# Reading the interface between a minibinder and a carbon storage regulator

A phenylalanine sat in a loop of the carbon storage regulator from Zooshikella, within a site made of loops, strands and a little helix. This protein, or possibly one domain of it, was the target for a helical minibinder of 94 residues. Every complex described here was modeled, so all binding outcomes are predictions and none is a measurement.

Target sequence: MLILGRQVGQSLRVGDFRLILRGRNPKDAEITLVYGHRVRIMTVAYTLAFKLGKSITITPYSHRGNEFINERAMNQVNFHIRAPRDVPVIRDEVEAVRSQQST

Starting binder sequence: MSFREVLYEIANVLYDMLSIDSEEEFESLKSDLRELAEEKLSRFESSDGRIVRRVKRLARSVLRISYEDYREDSSGAGENIYNYQEFAEDVLSQ

A model of the two together, with the target as the first chain:
Amino acid sequence: MLILGRQVGQSLRVGDFRLILRGRNPKDAEITLVYGHRVRIMTVAYTLAFKLGKSITITPYSHRGNEFINERAMNQVNFHIRAPRDVPVIRDEVEAVRSQQST
Amino acid sequence: MSFREVLYEIANVLYDMLSIDSEEEFESLKSDLRELAEEKLSRFESSDGRIVRRVKRLARSVLRISYEDYREDSSGAGENIYNYQEFAEDVLSQ
Repeated sequence: MLILGRQVGQSLRVGDFRLILRGRNPKDAEITLVYGHRVRIMTVAYTLAFKLGKSITITPYSHRGNEFINERAMNQVNFHIRAPRDVPVIRDEVEAVRSQQST
Repeated sequence: MSFREVLYEIANVLYDMLSIDSEEEFESLKSDLRELAEEKLSRFESSDGRIVRRVKRLARSVLRISYEDYREDSSGAGENIYNYQEFAEDVLSQ
């Protein structure tokens, strides 16, 4: 199982899906799923798993909250990803490097 | 800093670590974790020694994770960081 955090505005790729974190609310996150030409905007409740295709399961988690929570944690959702070993899971850094190189 | 504040800062560093996309930032957070666990938390060993030793042990295991292990999630690096963050939060919720 893979555990990856994303800040609002960041994305990750899971196989042929791209997951974009659009917003973080107290009990759920807003995400955009991209698959080929299809785009789906959805709200996903923390601690509740959702499926991508037949083989990928993702569960979102938020920071528990405490009196010392920082601004970064308030904008971060952690994703627990169950997927077959041959399914790539990639953070956005590849996209950021490509954008910088093209300017 | 109070004992609770040091533990919360450790938990926050571990949480932040899971969204890091560069080696420089990852190593910076490891440096913060080292300072919190090895320096600031040590002052509470006499009053809360069992918890302090447990948190220090967990912090040391995170400090051994390379950025490559983290990036590729070798040996469950992400899950380990998450579990240590959850332990610190659990102590604080008691």

In the starting model, binder helix 1 ran past the target's F68, H63, Q76 and G5, while helix 5 met the target's I3, H80 and R64. Each variant carried one mutation in the binder and was compared with the incumbent, the best design up to that point.

## 1. S19→D

The binder's S19, in helix 1, lay against target G5, R6 and Q76 and made hydrogen bonds to R6, R72 and Q76. With aspartate there, the variant was far inferior by the score. No reliable pose emerged. The nearby arginines might seem to invite an acid, but a carboxylate is larger than a hydroxyl and costlier to desolvate, which may have outweighed the attraction.

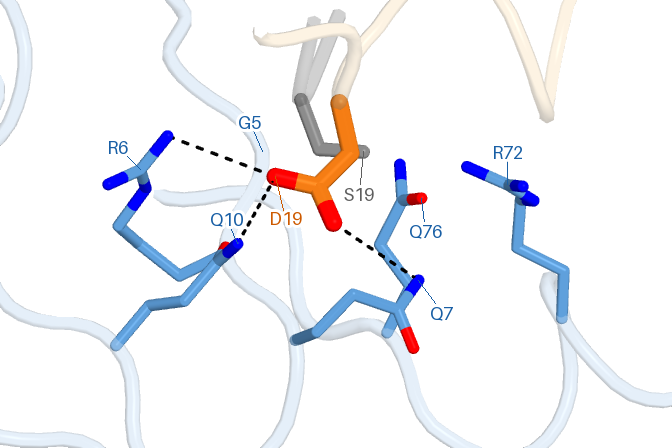
S19→D near target G5, R6, R72 and Q76, with the old side chain gray, the new one orange and target residues blue. The close-ups each come from a single predicted structure, whose polar contacts are dashed; the description keeps to bonds found in a majority of the models.

## 2. L18→E

Next door, binder L18 rested on target N78 and shared a backbone hydrogen bond with G5. The score judged glutamate far inferior, and the model could not place the binder with confidence. A charge was probably hard to accommodate where leucine had offered a nonpolar surface.

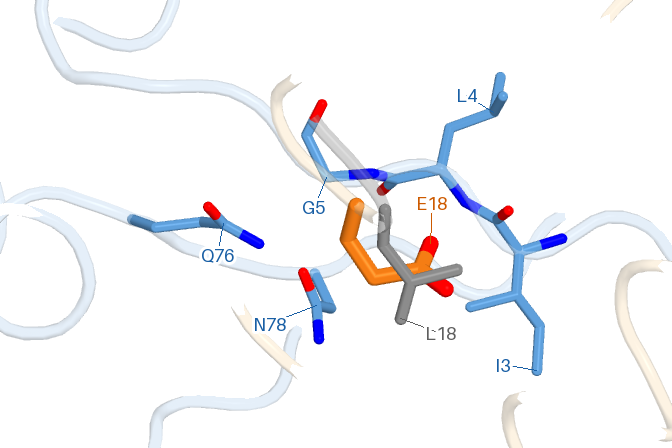
L18→E, overlaid on the earlier design's pose, with target I3, G5 and N78.

## 3. Y82→H

In helix 5, the binder's Y82 packed against target I3 and H80. Histidine proved superior by the score, and this variant became the incumbent. H82 kept both contacts and added target Y61. Elsewhere, binder E89 gained a salt bridge and a hydrogen bond with target R64, while binder N12 lost its bond to H63 and touched I69. The smaller ring may have let the helix settle more favorably.

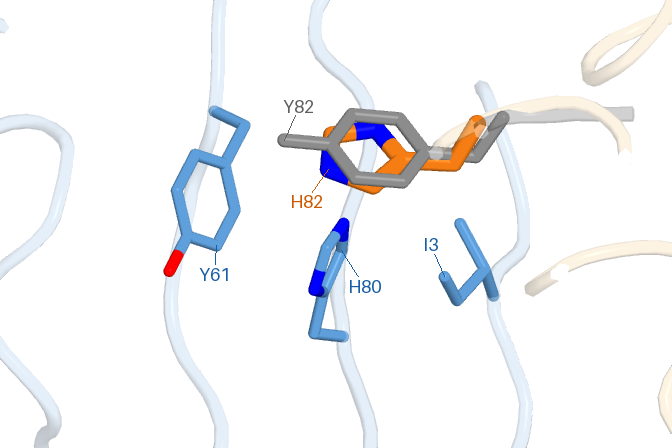
Y82→H among target I3, Y61 and H80.

## 4. E89→D

Binder E89, further along helix 5, now leaned on target R64, formed a salt bridge with it and hydrogen-bonded to its backbone. Shortening it to aspartate gave a far inferior score. The salt bridge survived, but the packing and backbone bond did not, and binder E86 lost its own bridge to R64. Reach apparently mattered as well as charge.

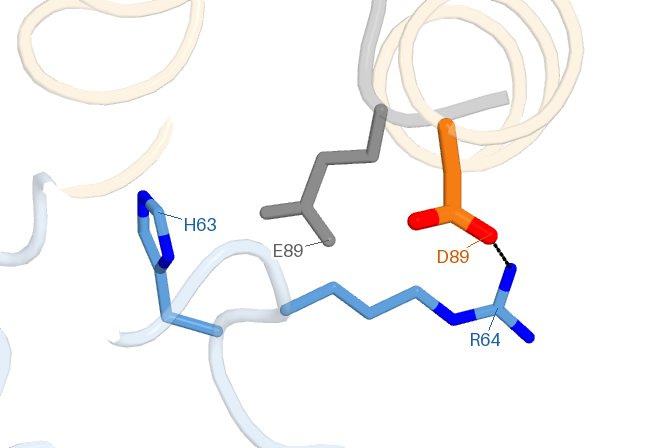
E89→D beside target H63 and R64.

## 5. Y70→W

The binder's Y70, in helix 4, lay against target R91 and hydrogen-bonded to it. By the score, tryptophan was far inferior. It still contacted R91 but made no hydrogen bond. Either ring can lie against an arginine, so the missing hydroxyl or the added bulk was the likely cost.

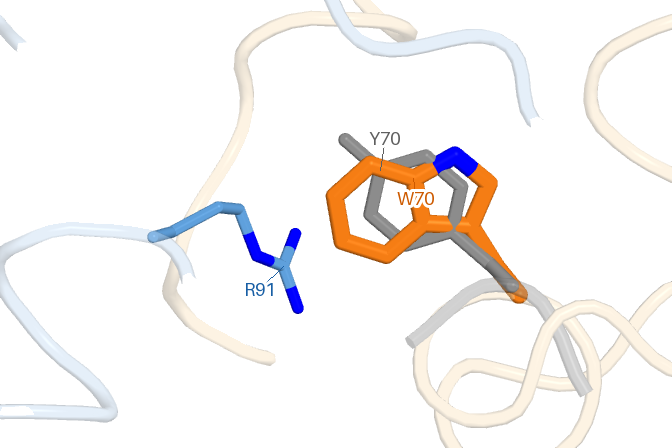
Y70→W next to target R91.

## 6. E89→V

Here valine replaced binder E89, with its packing, salt bridge and backbone bond at target R64. The result was far inferior to the incumbent by the score. V89 touched R64 but had no polar group to offer it, suggesting that contact alone could not replace a long acidic side chain.

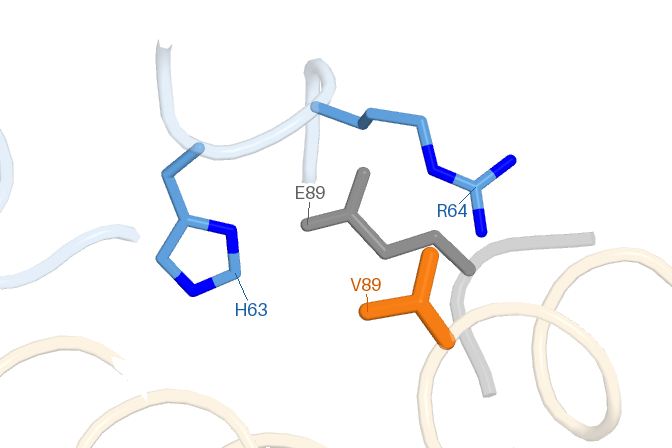
E89→V with target H63 and R64.

## 7. Y15→F

Binder Y15, in helix 1, nestled among target S62, H63, A73, Q76 and N78, and its hydroxyl bonded to the backbone of H63 and Q76. Removing that hydroxyl left the variant far inferior by the score. Phenylalanine kept the same neighbors and the bond from its own backbone to Q76, but the side-chain hydrogen bonds vanished. These probably anchored the ring, and their loss may have left target backbone groups covered without a partner.

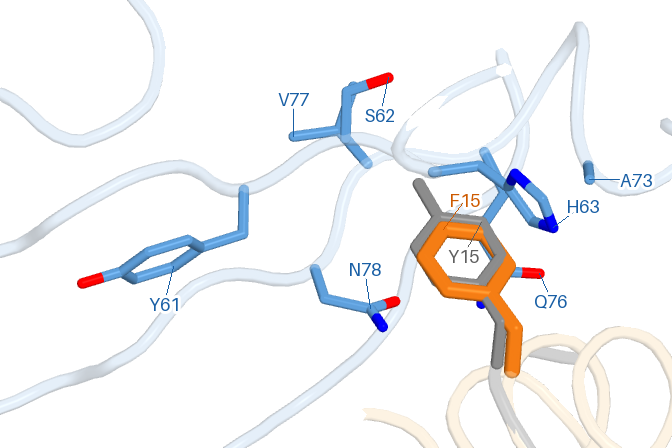
Y15→F amid target S62, H63, A73, Q76 and N78.

## 8. L18→Q

Binder L18, still against target N78 and backbone-bonded to G5, was changed to glutamine. This variant scored as inferior. Q18 retained the G5 bond and gained hydrogen bonds to target R91, but left N78. Together with the glutamate result, this suggested a position that preferred nonpolar packing and tolerated a neutral amide better than a charge.

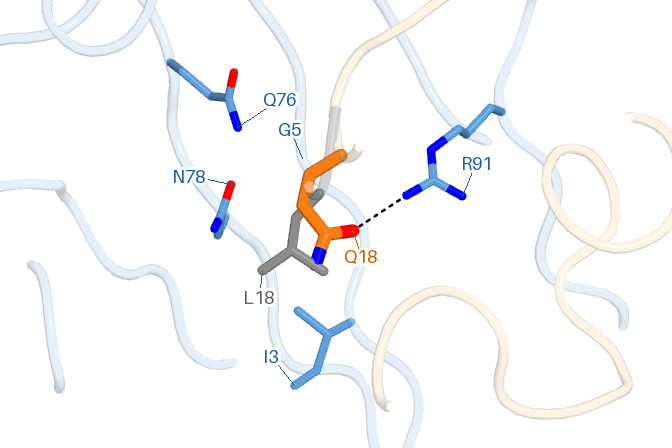
L18→Q near target G5, N78 and R91.

## 9. E89→Q

Glutamine matched the length of binder E89, the salt-bridge and hydrogen-bond partner of target R64, without its charge. The score placed it far below the incumbent. Q89 only grazed target H63 and R64, and helix 1 lost some packing on target N66 and F68. Since aspartate had offered charge without length, the position seemed to need both.

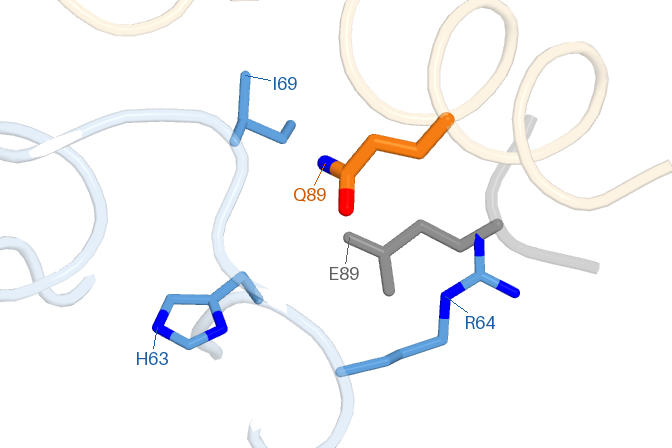
E89→Q alongside target H63, R64 and I69.

## 10. Y8→F

The binder's Y8, in helix 1, rested on target N66 and F68. Phenylalanine was inferior by the score. It kept both contacts, and the only loss was the packing of binder N12 on target I69. The contacts did not clearly explain the result.

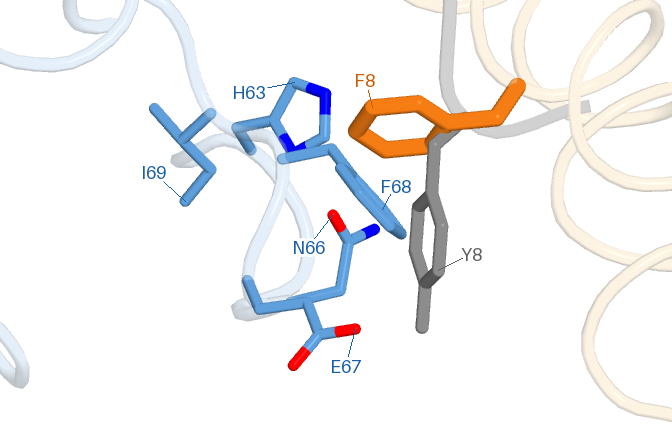
Y8→F by target N66, F68 and I69.

## 11. G78→S

Binder G78, in helix 5, made only glancing contact with target I3. Serine was superior by the score, and the variant took over as incumbent, carrying H82 with it. S78 packed against I3 and hydrogen-bonded to its backbone, while binder E79 gave up its I3 contact. Binder D21 also gained a salt bridge to target R91. The small hydroxyl side chain plausibly filled a gap and satisfied a backbone group on the target's strand.

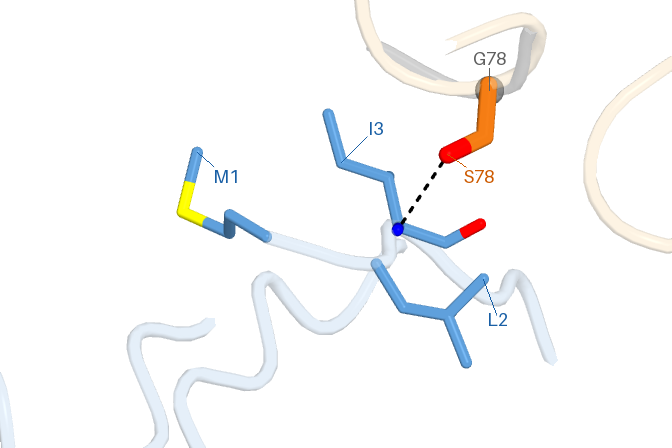
G78→S next to target M1, L2 and I3.

## 12. D16→F

In helix 1, binder D16 hydrogen-bonded to target N70 and lay against R72. Phenylalanine made the design far inferior by the score. The ring touched target R72 and A73, but the N70 bond disappeared and the pose shifted. Binder N12 lost its bond to the backbone of target F68, and binder Y15 lost contact with A73. The bulky ring had probably displaced the helix.

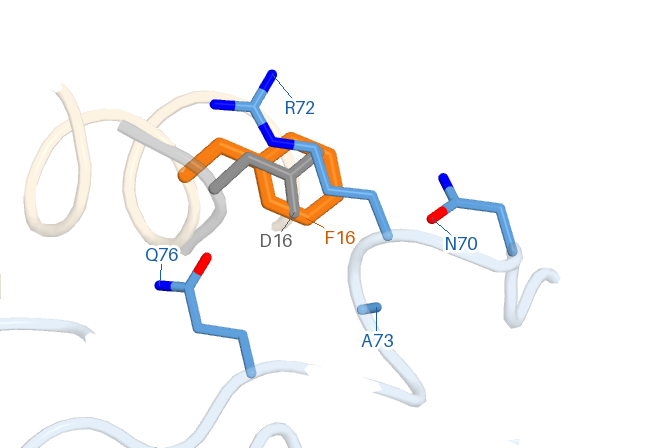
D16→F near target N70, R72 and A73.

## 13. D21→R

Binder D21, in the loop after helix 1, formed salt bridges with target R6 and R91, although it also sat near the like-charged target E93. Reversing its charge produced a far inferior score, and no dependable pose was found. Any attraction to E93 was presumably outweighed by placing a positive charge beside two arginines.

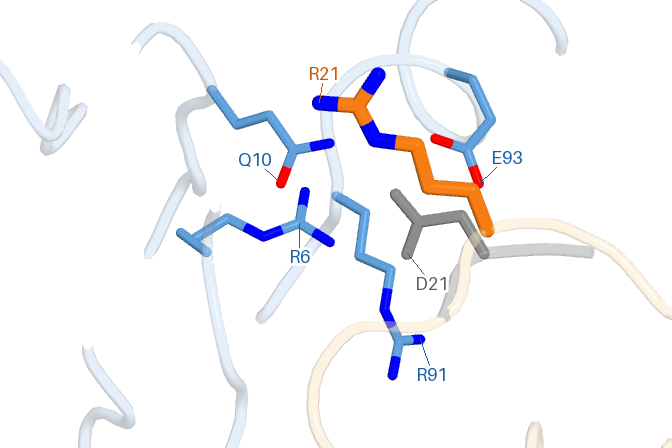
D21→R, overlaid on the earlier design's pose, with target R6, R91 and E93.

## 14. S78→R

The binder's S78 sat against target I3, bonded to its backbone. Arginine in its place was far inferior by the score, and the modeled binding mode became uncertain. A space that accepted glycine and suited serine was probably too tight for a long, charged side chain.

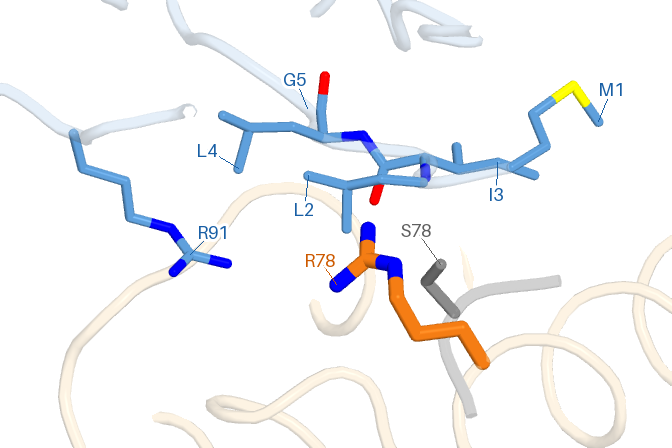
S78→R, overlaid on the earlier design's pose, with target L2, I3 and R91.

## 15. S19→D

This mutation returned in a binder that now held H82 and S78, where S19 touched target G5 and Q76 and hydrogen-bonded to R72 and Q76. By the score it was inferior, though less severely than before. This time D19 formed salt bridges with target R6 and R72, but the hydrogen bond to Q76 was gone and binder D21 lost its bridge to R6. The two aspartates may have competed for one arginine. Serine was preferred in both backgrounds.

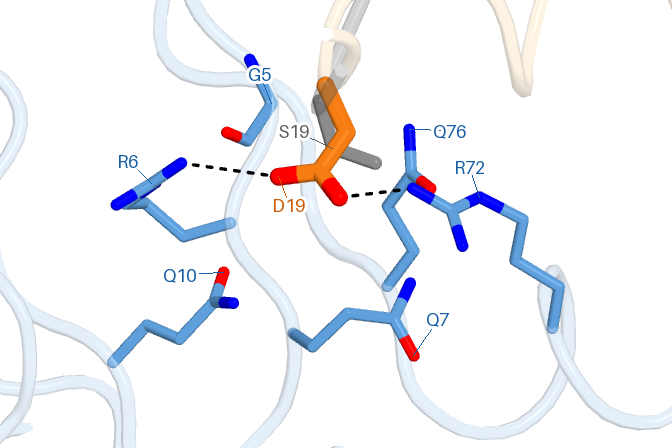
S19→D among target G5, R6, R72 and Q76.

## 16. E89→D

Aspartate was also retried at binder E89, which in this incumbent packed on target R64 and formed a salt bridge with it. The variant came out inferior by the score. D89 kept the packing but lost the bridge, the reverse of its earlier behavior. In neither background did the shorter acid maintain both, again pointing to insufficient reach.

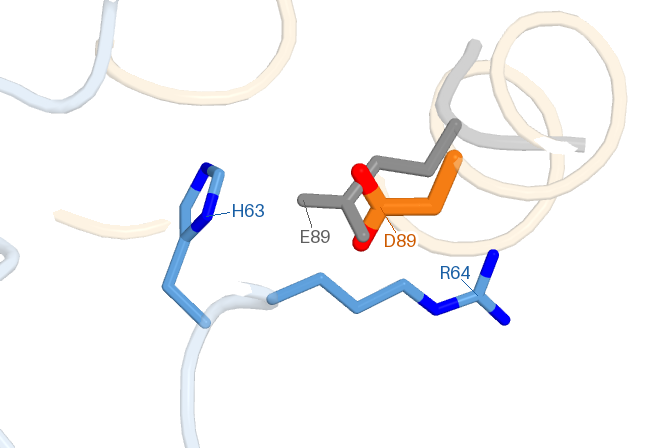
E89→D close to target H63 and R64.

## 17. E5→Q

Near the start of helix 1, binder E5 lay against target F68. Glutamine was superior by the score and became the incumbent. Q5 touched the same ring, and no other contact changed, so the contacts left the gain unexplained. A neutral amide may simply sit more comfortably than a carboxylate against an aromatic ring.

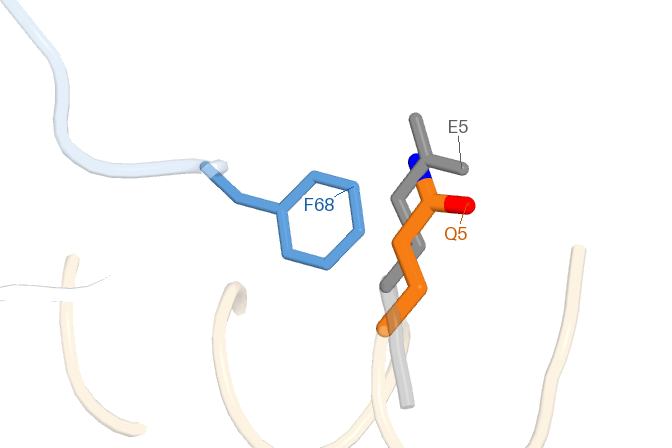
E5→Q against target F68.

## The resulting design

The best design overall carried E5→Q + G78→S + Y82→H. It was far superior to the start by the score, and its interface was predicted with confidence.

Final binder sequence: MSFRQVLYEIANVLYDMLSIDSEEEFESLKSDLRELAEEKLSRFESSDGRIVRRVKRLARSVLRISYEDYREDSSGASENIHNYQEFAEDVLSQ

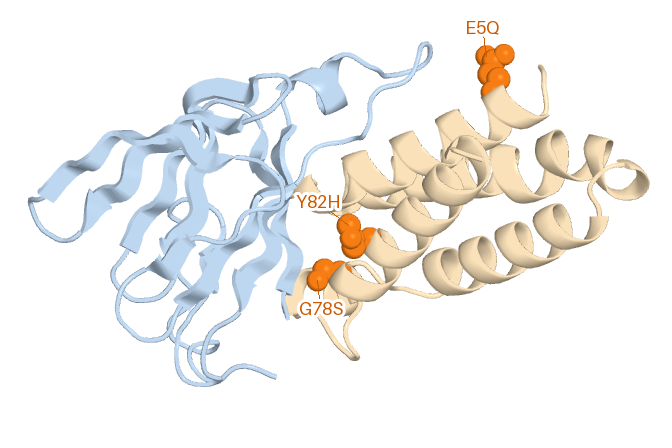
The whole final complex, with the target pale blue, the binder pale orange and the side chains that differ from the start as orange spheres.

## What the target wants

Along binder helix 1, the predictions favored tyrosine at 15, bonded to the target backbone at H63 and Q76, with nonpolar leucine at 18 and small, neutral serine at 19. They preferred aspartate to a bulky ring at 16, facing target N70 and R72. Against target F68, they favored glutamine at 5 and tyrosine at 8.

The target's arginines were best served, in the models, by particular partners: aspartate at binder 21 for R6 and R91, tyrosine at 70 for R91, and glutamate at 89 for R64, supported by the untested binder acids E86 and D90. Beside target I3, the predictions favored compact polar side chains, serine at 78 and histidine at 82.

They disfavored removing the hydroxyl at binder 8 or 15, adding bulk at 16 or 70, placing arginine at 21 or 78, and shortening or neutralizing the acid at 89. Even with target arginines close by, extra acids at 18 or 19 were predicted to harm binding.